Client: The target is a terminase from Bacillaceae: MEMDDKKARAAQTRKLNKIRKDEHEKIVGLLKAIGTYSTSLTPLIETYLDAYVVYTVMYEEWRNDGFQATIMYINKAGHENEMKHPLAQQVADWNSKISKLLELLGLTPKLQKMVNGSTPKSTDKIQAFTQKWAKK

The starting nanobody is: QVQLQESGGGLVQAGGSLRLSCAASGSIISDNLNGWYRQAPGKQRELLASILNPLLTIYADSVKDRFTISRDNAKNTVYLQINSLKPEDTAVYYCNSFPLGGGSGSGSYWGQGTQVTVSS

Modelled complex:
């Protein structure tokens, strides 16, 4: 039991570190592609990456729970009740936070408009990135 | 295992303020996603605020300008300052701690709740 928990936590840590590293490379690559990368952006990039990891964890846990909009719980009186899924609420709020952080980094639909006037290939990369984050 | 104990609720007049505390024991919560929810009678439990670190906090729109989440890592405690209270803020307030490294489907920890009652 304790050994299984340690192994699972170590595997999760490696997964989250890889997710963070892969996203870091993508964000830096996008910023370089549009010519705005600077080491002065590091604090904002790090903040974005932390938010991205939180969002990814919450989203994956909600997906693993079947994307249920609600769950059942037993209140203090012992009655079974239905509540909005806590992870669904977190996912929505963190998605909004991520969108704001991407805007601050200049990686939003606003940037897509600017890039569309200049470089079609960069636009394709930005559109693909942006669509992964947008709800339909 | 993390055990969470809320305190600081009570009866307060409209326009008043309370500071809710969530003391954690059993393990350190500074690396967790920590949050506050509330549930009014007949309504679903709703997320109010979350904190990962001082640079990353989020709030529900309904409370954004009135509530402030914070964490004291030395005391292993999360706070919710609730100001300009209205009768519709009457609810049981719950703190929540979600270990990001846990990987389980519903690995969050909940406190037992503290009642906040706002009289008009």

Consultant: The structures and binding effects I describe, however plausible, are computed predictions rather than measurements.

Client: Is the binder mutation G105K likely to hurt the interaction with the target?

Consultant: No, the predicted interaction stays about the same, so the starting design remains the parent. G105 in CDR3 only grazes target E61, and lysine finds no lasting partner despite that nearby opposite charge.

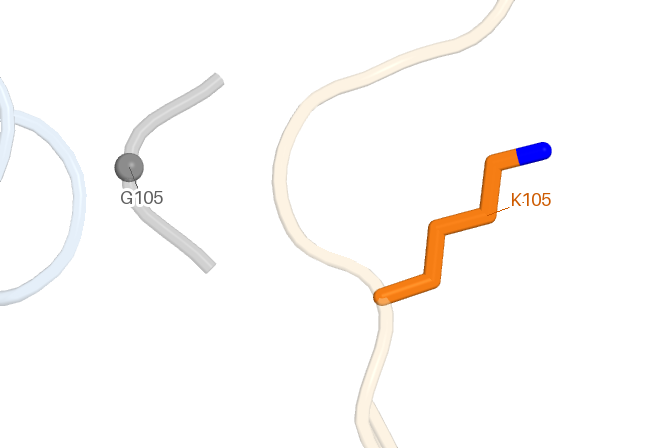
G105K, with the old binder overlaid on the new pose: old residue gray, new orange, and no target residue (blue in close-ups) near enough to draw. Here and below, any dashes link polar atoms that lie close in one sampled model; the text counts only contacts that most of the models share.

Client: Would G101A likely compromise the binder's hold?

Consultant: Unlikely; the hold is predicted to tighten, and this mutant becomes the parent. The CDR3 glycine brushes target R9 and Q12, while alanine also reaches T13 and L16. The contacts remain light, but the methyl group may add useful surface or steady the loop.

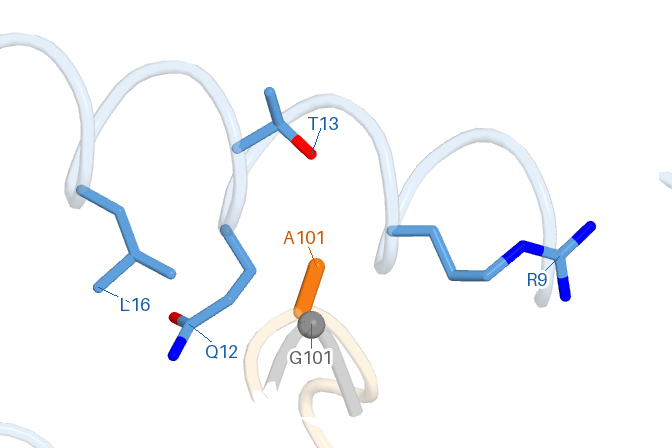
G101A beside target R9, Q12, T13 and L16.

Client: Does S50R give better affinity than the parent has?

Consultant: No, far poorer predicted affinity. S50 in CDR2 hydrogen-bonds to target Q90, whereas the mutant cannot be placed reliably on the target. Long, charged arginine probably does not fit where the small serine sits.

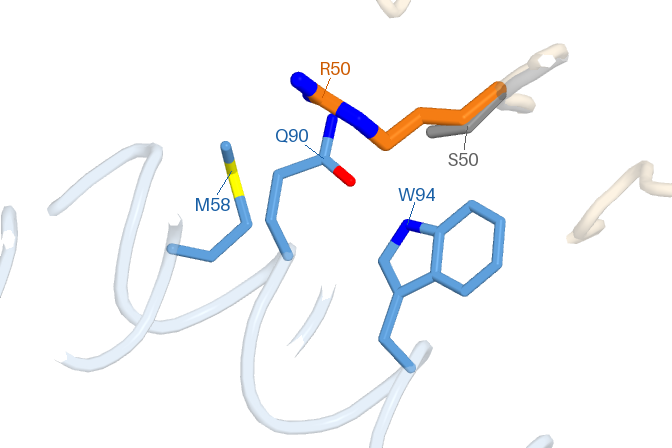
S50R overlaid on the parent's pose, with target M58, Q90 and W94.

Client: Compare the L52Q, L56W, T57D mutant with the parent: which binds more tightly?

Consultant: The parent, by a wide predicted margin. In its CDR2, L52 rests against target D50 and V54, L56 nestles among target T47, D50, A51, W94 and K97, and T57 skims that lysine. The mutant has no dependable binding arrangement. Lost hydrophobic contact or crowding could be responsible, but the three effects cannot be separated.

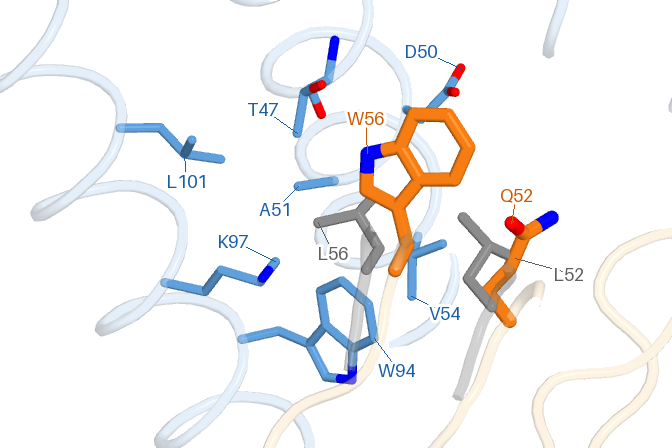
L56W and L52Q with target T47, D50, A51, V54, W94 and K97.

Client: Could you tell me whether T57Y is likely to hurt the interaction?

Consultant: It is predicted to change little, so the parent keeps threonine. A glancing contact with target K97 becomes a backbone hydrogen bond, which needs no particular side chain. The ring apparently adds little.

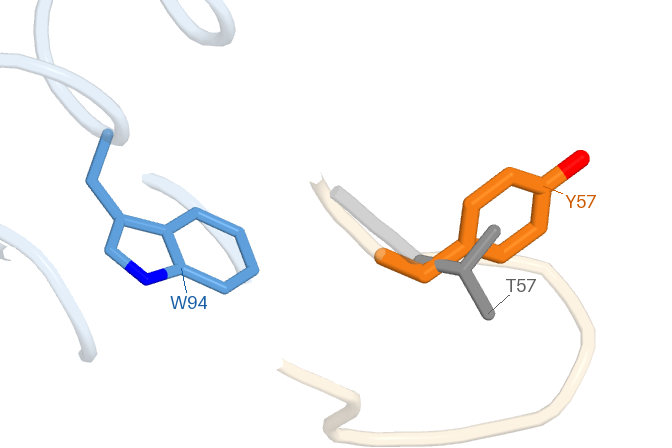
T57Y near target W94.

Client: Would L33Y with L56Y compromise the hold?

Consultant: Yes, severely, according to the prediction. L33 in CDR1 lies against target V54, M58 and W94, and binder L56 shares that tryptophan. With tyrosines, no trustworthy complex emerges. Either ring may be too large or too polar for this patch.

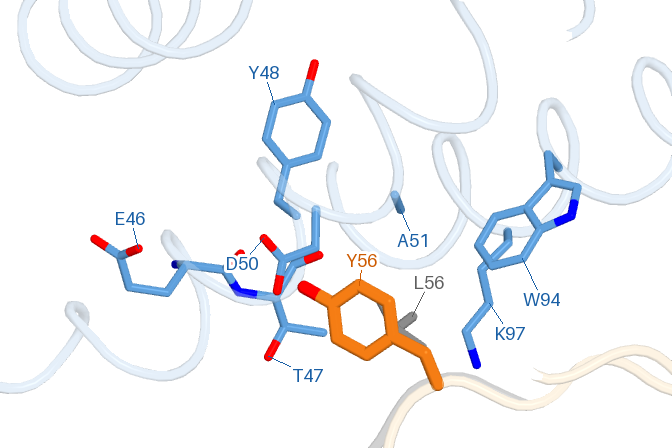
L56Y overlaid on the parent's pose, with target T47, D50, A51, W94 and K97.

Client: Do L52F and L56F give better affinity than the parent has?

Consultant: No, the computed affinity is much poorer. The leucines cover the target's helical surface around V54 and W94, while the mutant's placement is uncertain. Phenylalanine is hydrophobic too, which suggests that size and shape matter at one or both positions.

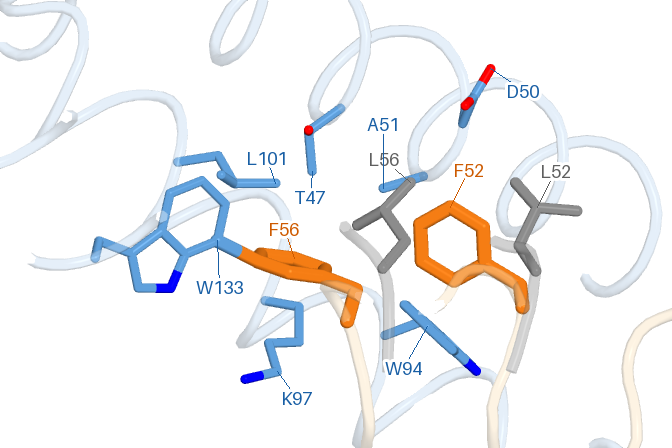
L56F and L52F with target T47, D50, A51, W94 and K97.

Client: Which binds more tightly, the F98Y, A101Y mutant or the parent?

Consultant: The mutant is predicted to bind far more tightly and becomes the parent. In CDR3, Y98 keeps phenylalanine's contacts with target M58, E61 and L87, gives up V57, and hydrogen-bonds to E61. Binder Y101 settles against target R9, T13 and L16, which alanine only brushes.

Elsewhere, binder Q44 gains a hydrogen bond to the backbone of target K84 and contact with target W133. Binder S104 bonds to target N64, while binder L100 leaves target V54. Both the added hydroxyl and the broader ring plausibly help, but neither is tested alone.

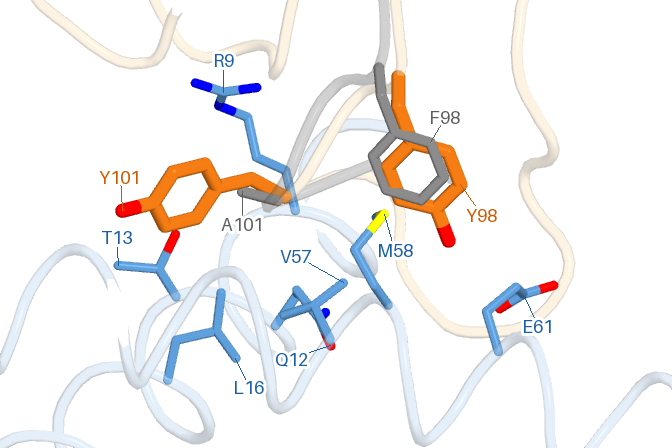
F98Y and A101Y with target R9, T13, L16, V57, M58 and E61.

Client: Is combining S50I, Y98F and L100I likely to hurt the interaction?

Consultant: Yes, it is expected to weaken it. I50 presses against target Q90 without serine's hydrogen bond, and F98 loses the bond to target E61. I100 in CDR3 keeps its backbone bond to target Q12 but shifts from target V57 to V54. Binder T57 gains a backbone bond to target K97, yet framework Y37 loses its grip on target P86 and Q90. The lost hydrogen bonds may explain the decline.

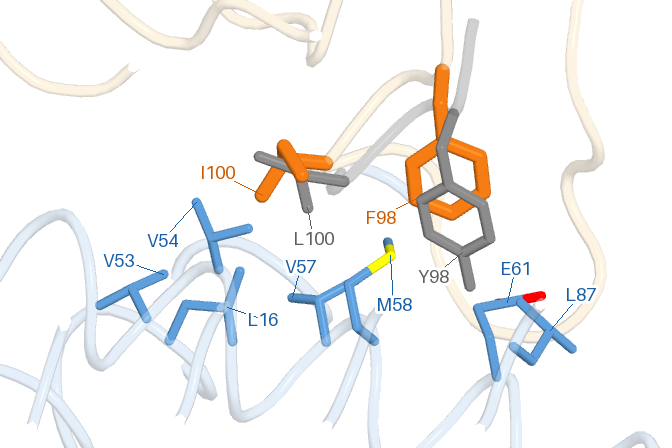
L100I and Y98F with target V54, V57, M58, E61 and L87.

Client: Would I58R, L100M and G102S together compromise the hold?

Consultant: Yes, the modelled hold is far weaker. In the parent, I58 in CDR2 lies against target D93, W94 and K97, L100 meets target Q12 and V57, and G102 in CDR3 grazes target Q12. The mutant has no reliable structure to inspect. Arginine beside the target's tryptophan and lysine is one possible cause.

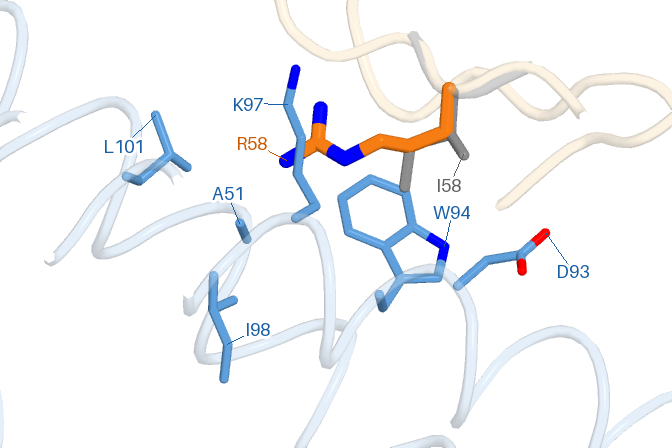
I58R overlaid on the parent's pose, with target D93, W94 and K97.

Client: Does the L56Y, Y98R, Y101N mutant improve on the parent's affinity?

Consultant: No, predicted affinity falls sharply. The mutations replace the leucine beside target W94, the ring against target M58 and L87, and the ring against target R9, T13 and L16. No convincing arrangement results, perhaps because several hydrophobic contacts are disturbed at once.

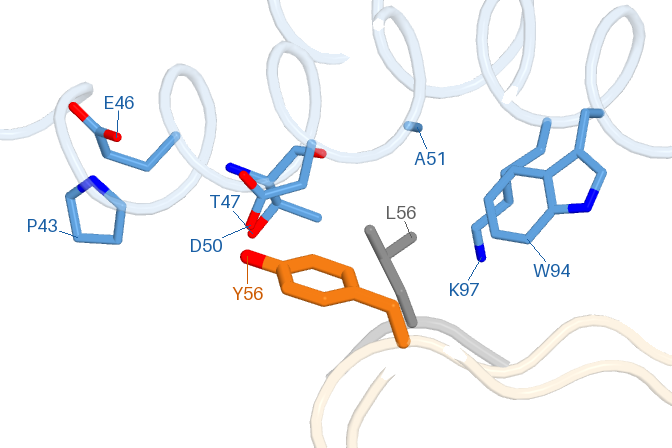
L56Y overlaid on the parent's pose, near target T47, D50, A51, W94 and K97.

Client: Compare S104K with the parent: which binds more tightly?

Consultant: Neither; they look equivalent in the prediction, so serine stays. This CDR3 position trades its hydrogen bond to target N64 for a faint touch. Meanwhile, binder Q44 bonds to the backbone of target E82 and binder L100 regains target V54, possibly compensating.

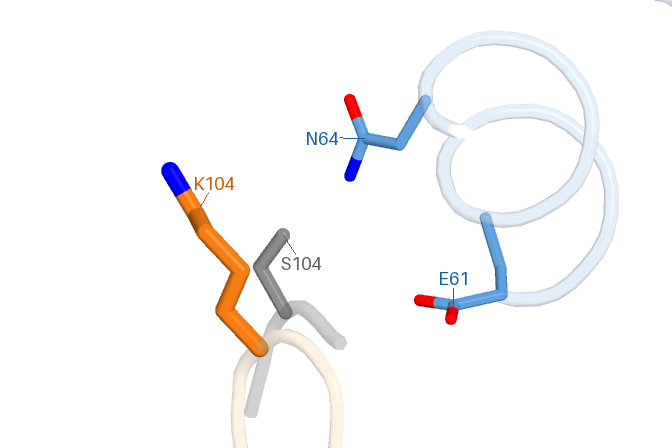
S104K with target E61 and N64.

Client: Are N53D and L100H likely to hurt the interaction?

Consultant: Yes, the predicted loss is large. N53 in CDR2 lightly touches target D50, so aspartate brings two negative charges together. H100 retains the backbone bond to target Q12 but loses leucine's contact with target V57. Binder L47, Y101 and S104 also lose contacts with target D93, T13 and N64, respectively. Repulsion and poorer hydrophobic packing may both contribute.

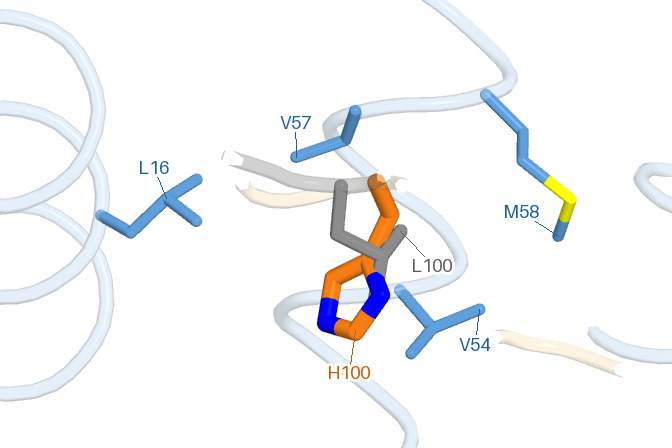
L100H with target L16, V54, V57 and M58.

Client: Would L33W, L52Q and L56W compromise the hold?

Consultant: Yes, it is expected to loosen greatly. The parent's leucines cover the patch around target V54 and W94, and the mutant finds no credible fit. As with the other aromatic replacements here, excess bulk is a reasonable suspect, although polar glutamine may also matter.

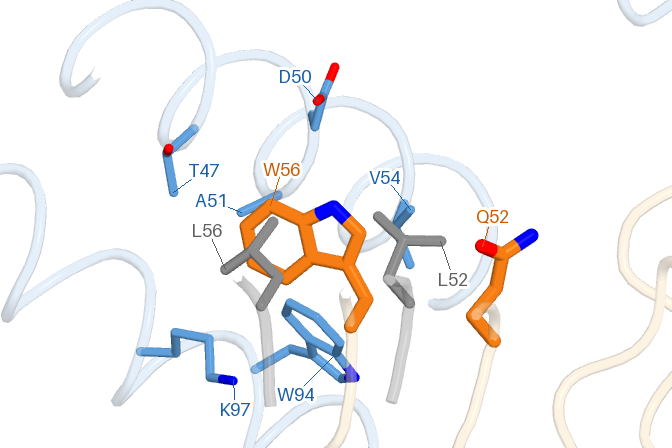
L56W and L52Q among target T47, D50, A51, V54, W94 and K97.

Client: Do L33V, L55Y and S108Y give better affinity than the parent has?

Consultant: Yes, better predicted affinity, and all three are kept. The smaller V33 preserves leucine's contacts with target V54, M58 and W94. Position 55 in CDR2 only skims target T47 with either side chain. In CDR3, S108 has no lasting partner, whereas Y108 lies against target P86 and L87. Binder L100 also regains target V54. The new ring contact is a plausible source of the gain, though no mutant isolates it.

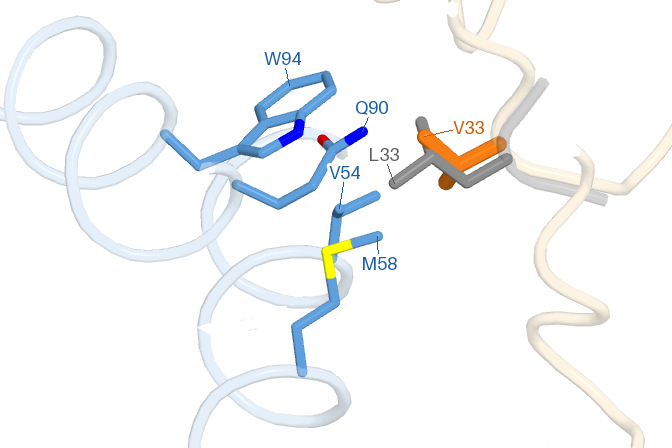
L33V with target V54, M58, Q90 and W94.

Client: Which design comes out best overall?

Consultant: The one carrying L33V, L55Y, F98Y, G101Y and S108Y. Its interface is modelled with confidence, and it is predicted to bind far better than the start: QVQLQESGGGLVQAGGSLRLSCAASGSIISDNVNGWYRQAPGKQRELLASILNPYLTIYADSVKDRFTISRDNAKNTVYLQINSLKPEDTAVYYCNSYPLYGGSGSGYYWGQGTQVTVSS

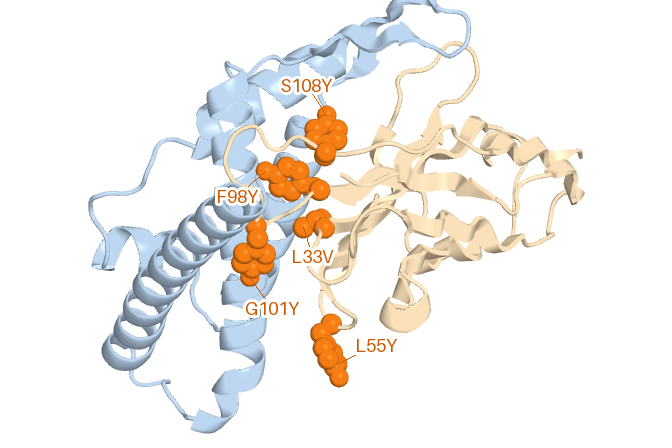
The final complex, with the target pale blue, the binder pale orange and side chains differing from the start as orange spheres.

Client: What does this target want from a binder?

Consultant: The predictions favor moderately sized aliphatic side chains at binder positions 33, 52, 56 and 58, around target V54 and W94. They also favor a small hydrogen-bonding residue at 50, which joins framework Y37 in engaging target Q90. Framework Q44, R45, E46, L47 and W110 cover the target's stretch from M83 to D93.

Added rings fare best in CDR3: Y101 against target R9, T13 and L16, and Y108 against target P86 and L87. They accompany L100 on target V54 and V57, and Y98 on target V57, M58 and L87. The bond from Y98 to target E61 is absent from the final model, so it may be dispensable.

The predictions argue against arginine at binder position 50. With less certainty, because the mutations come in groups, they also disfavor aromatics at 33, 52 and 56, a negative charge at 53, and polar or charged replacements for the packing residues at 52, 58, 98, 100 and 101.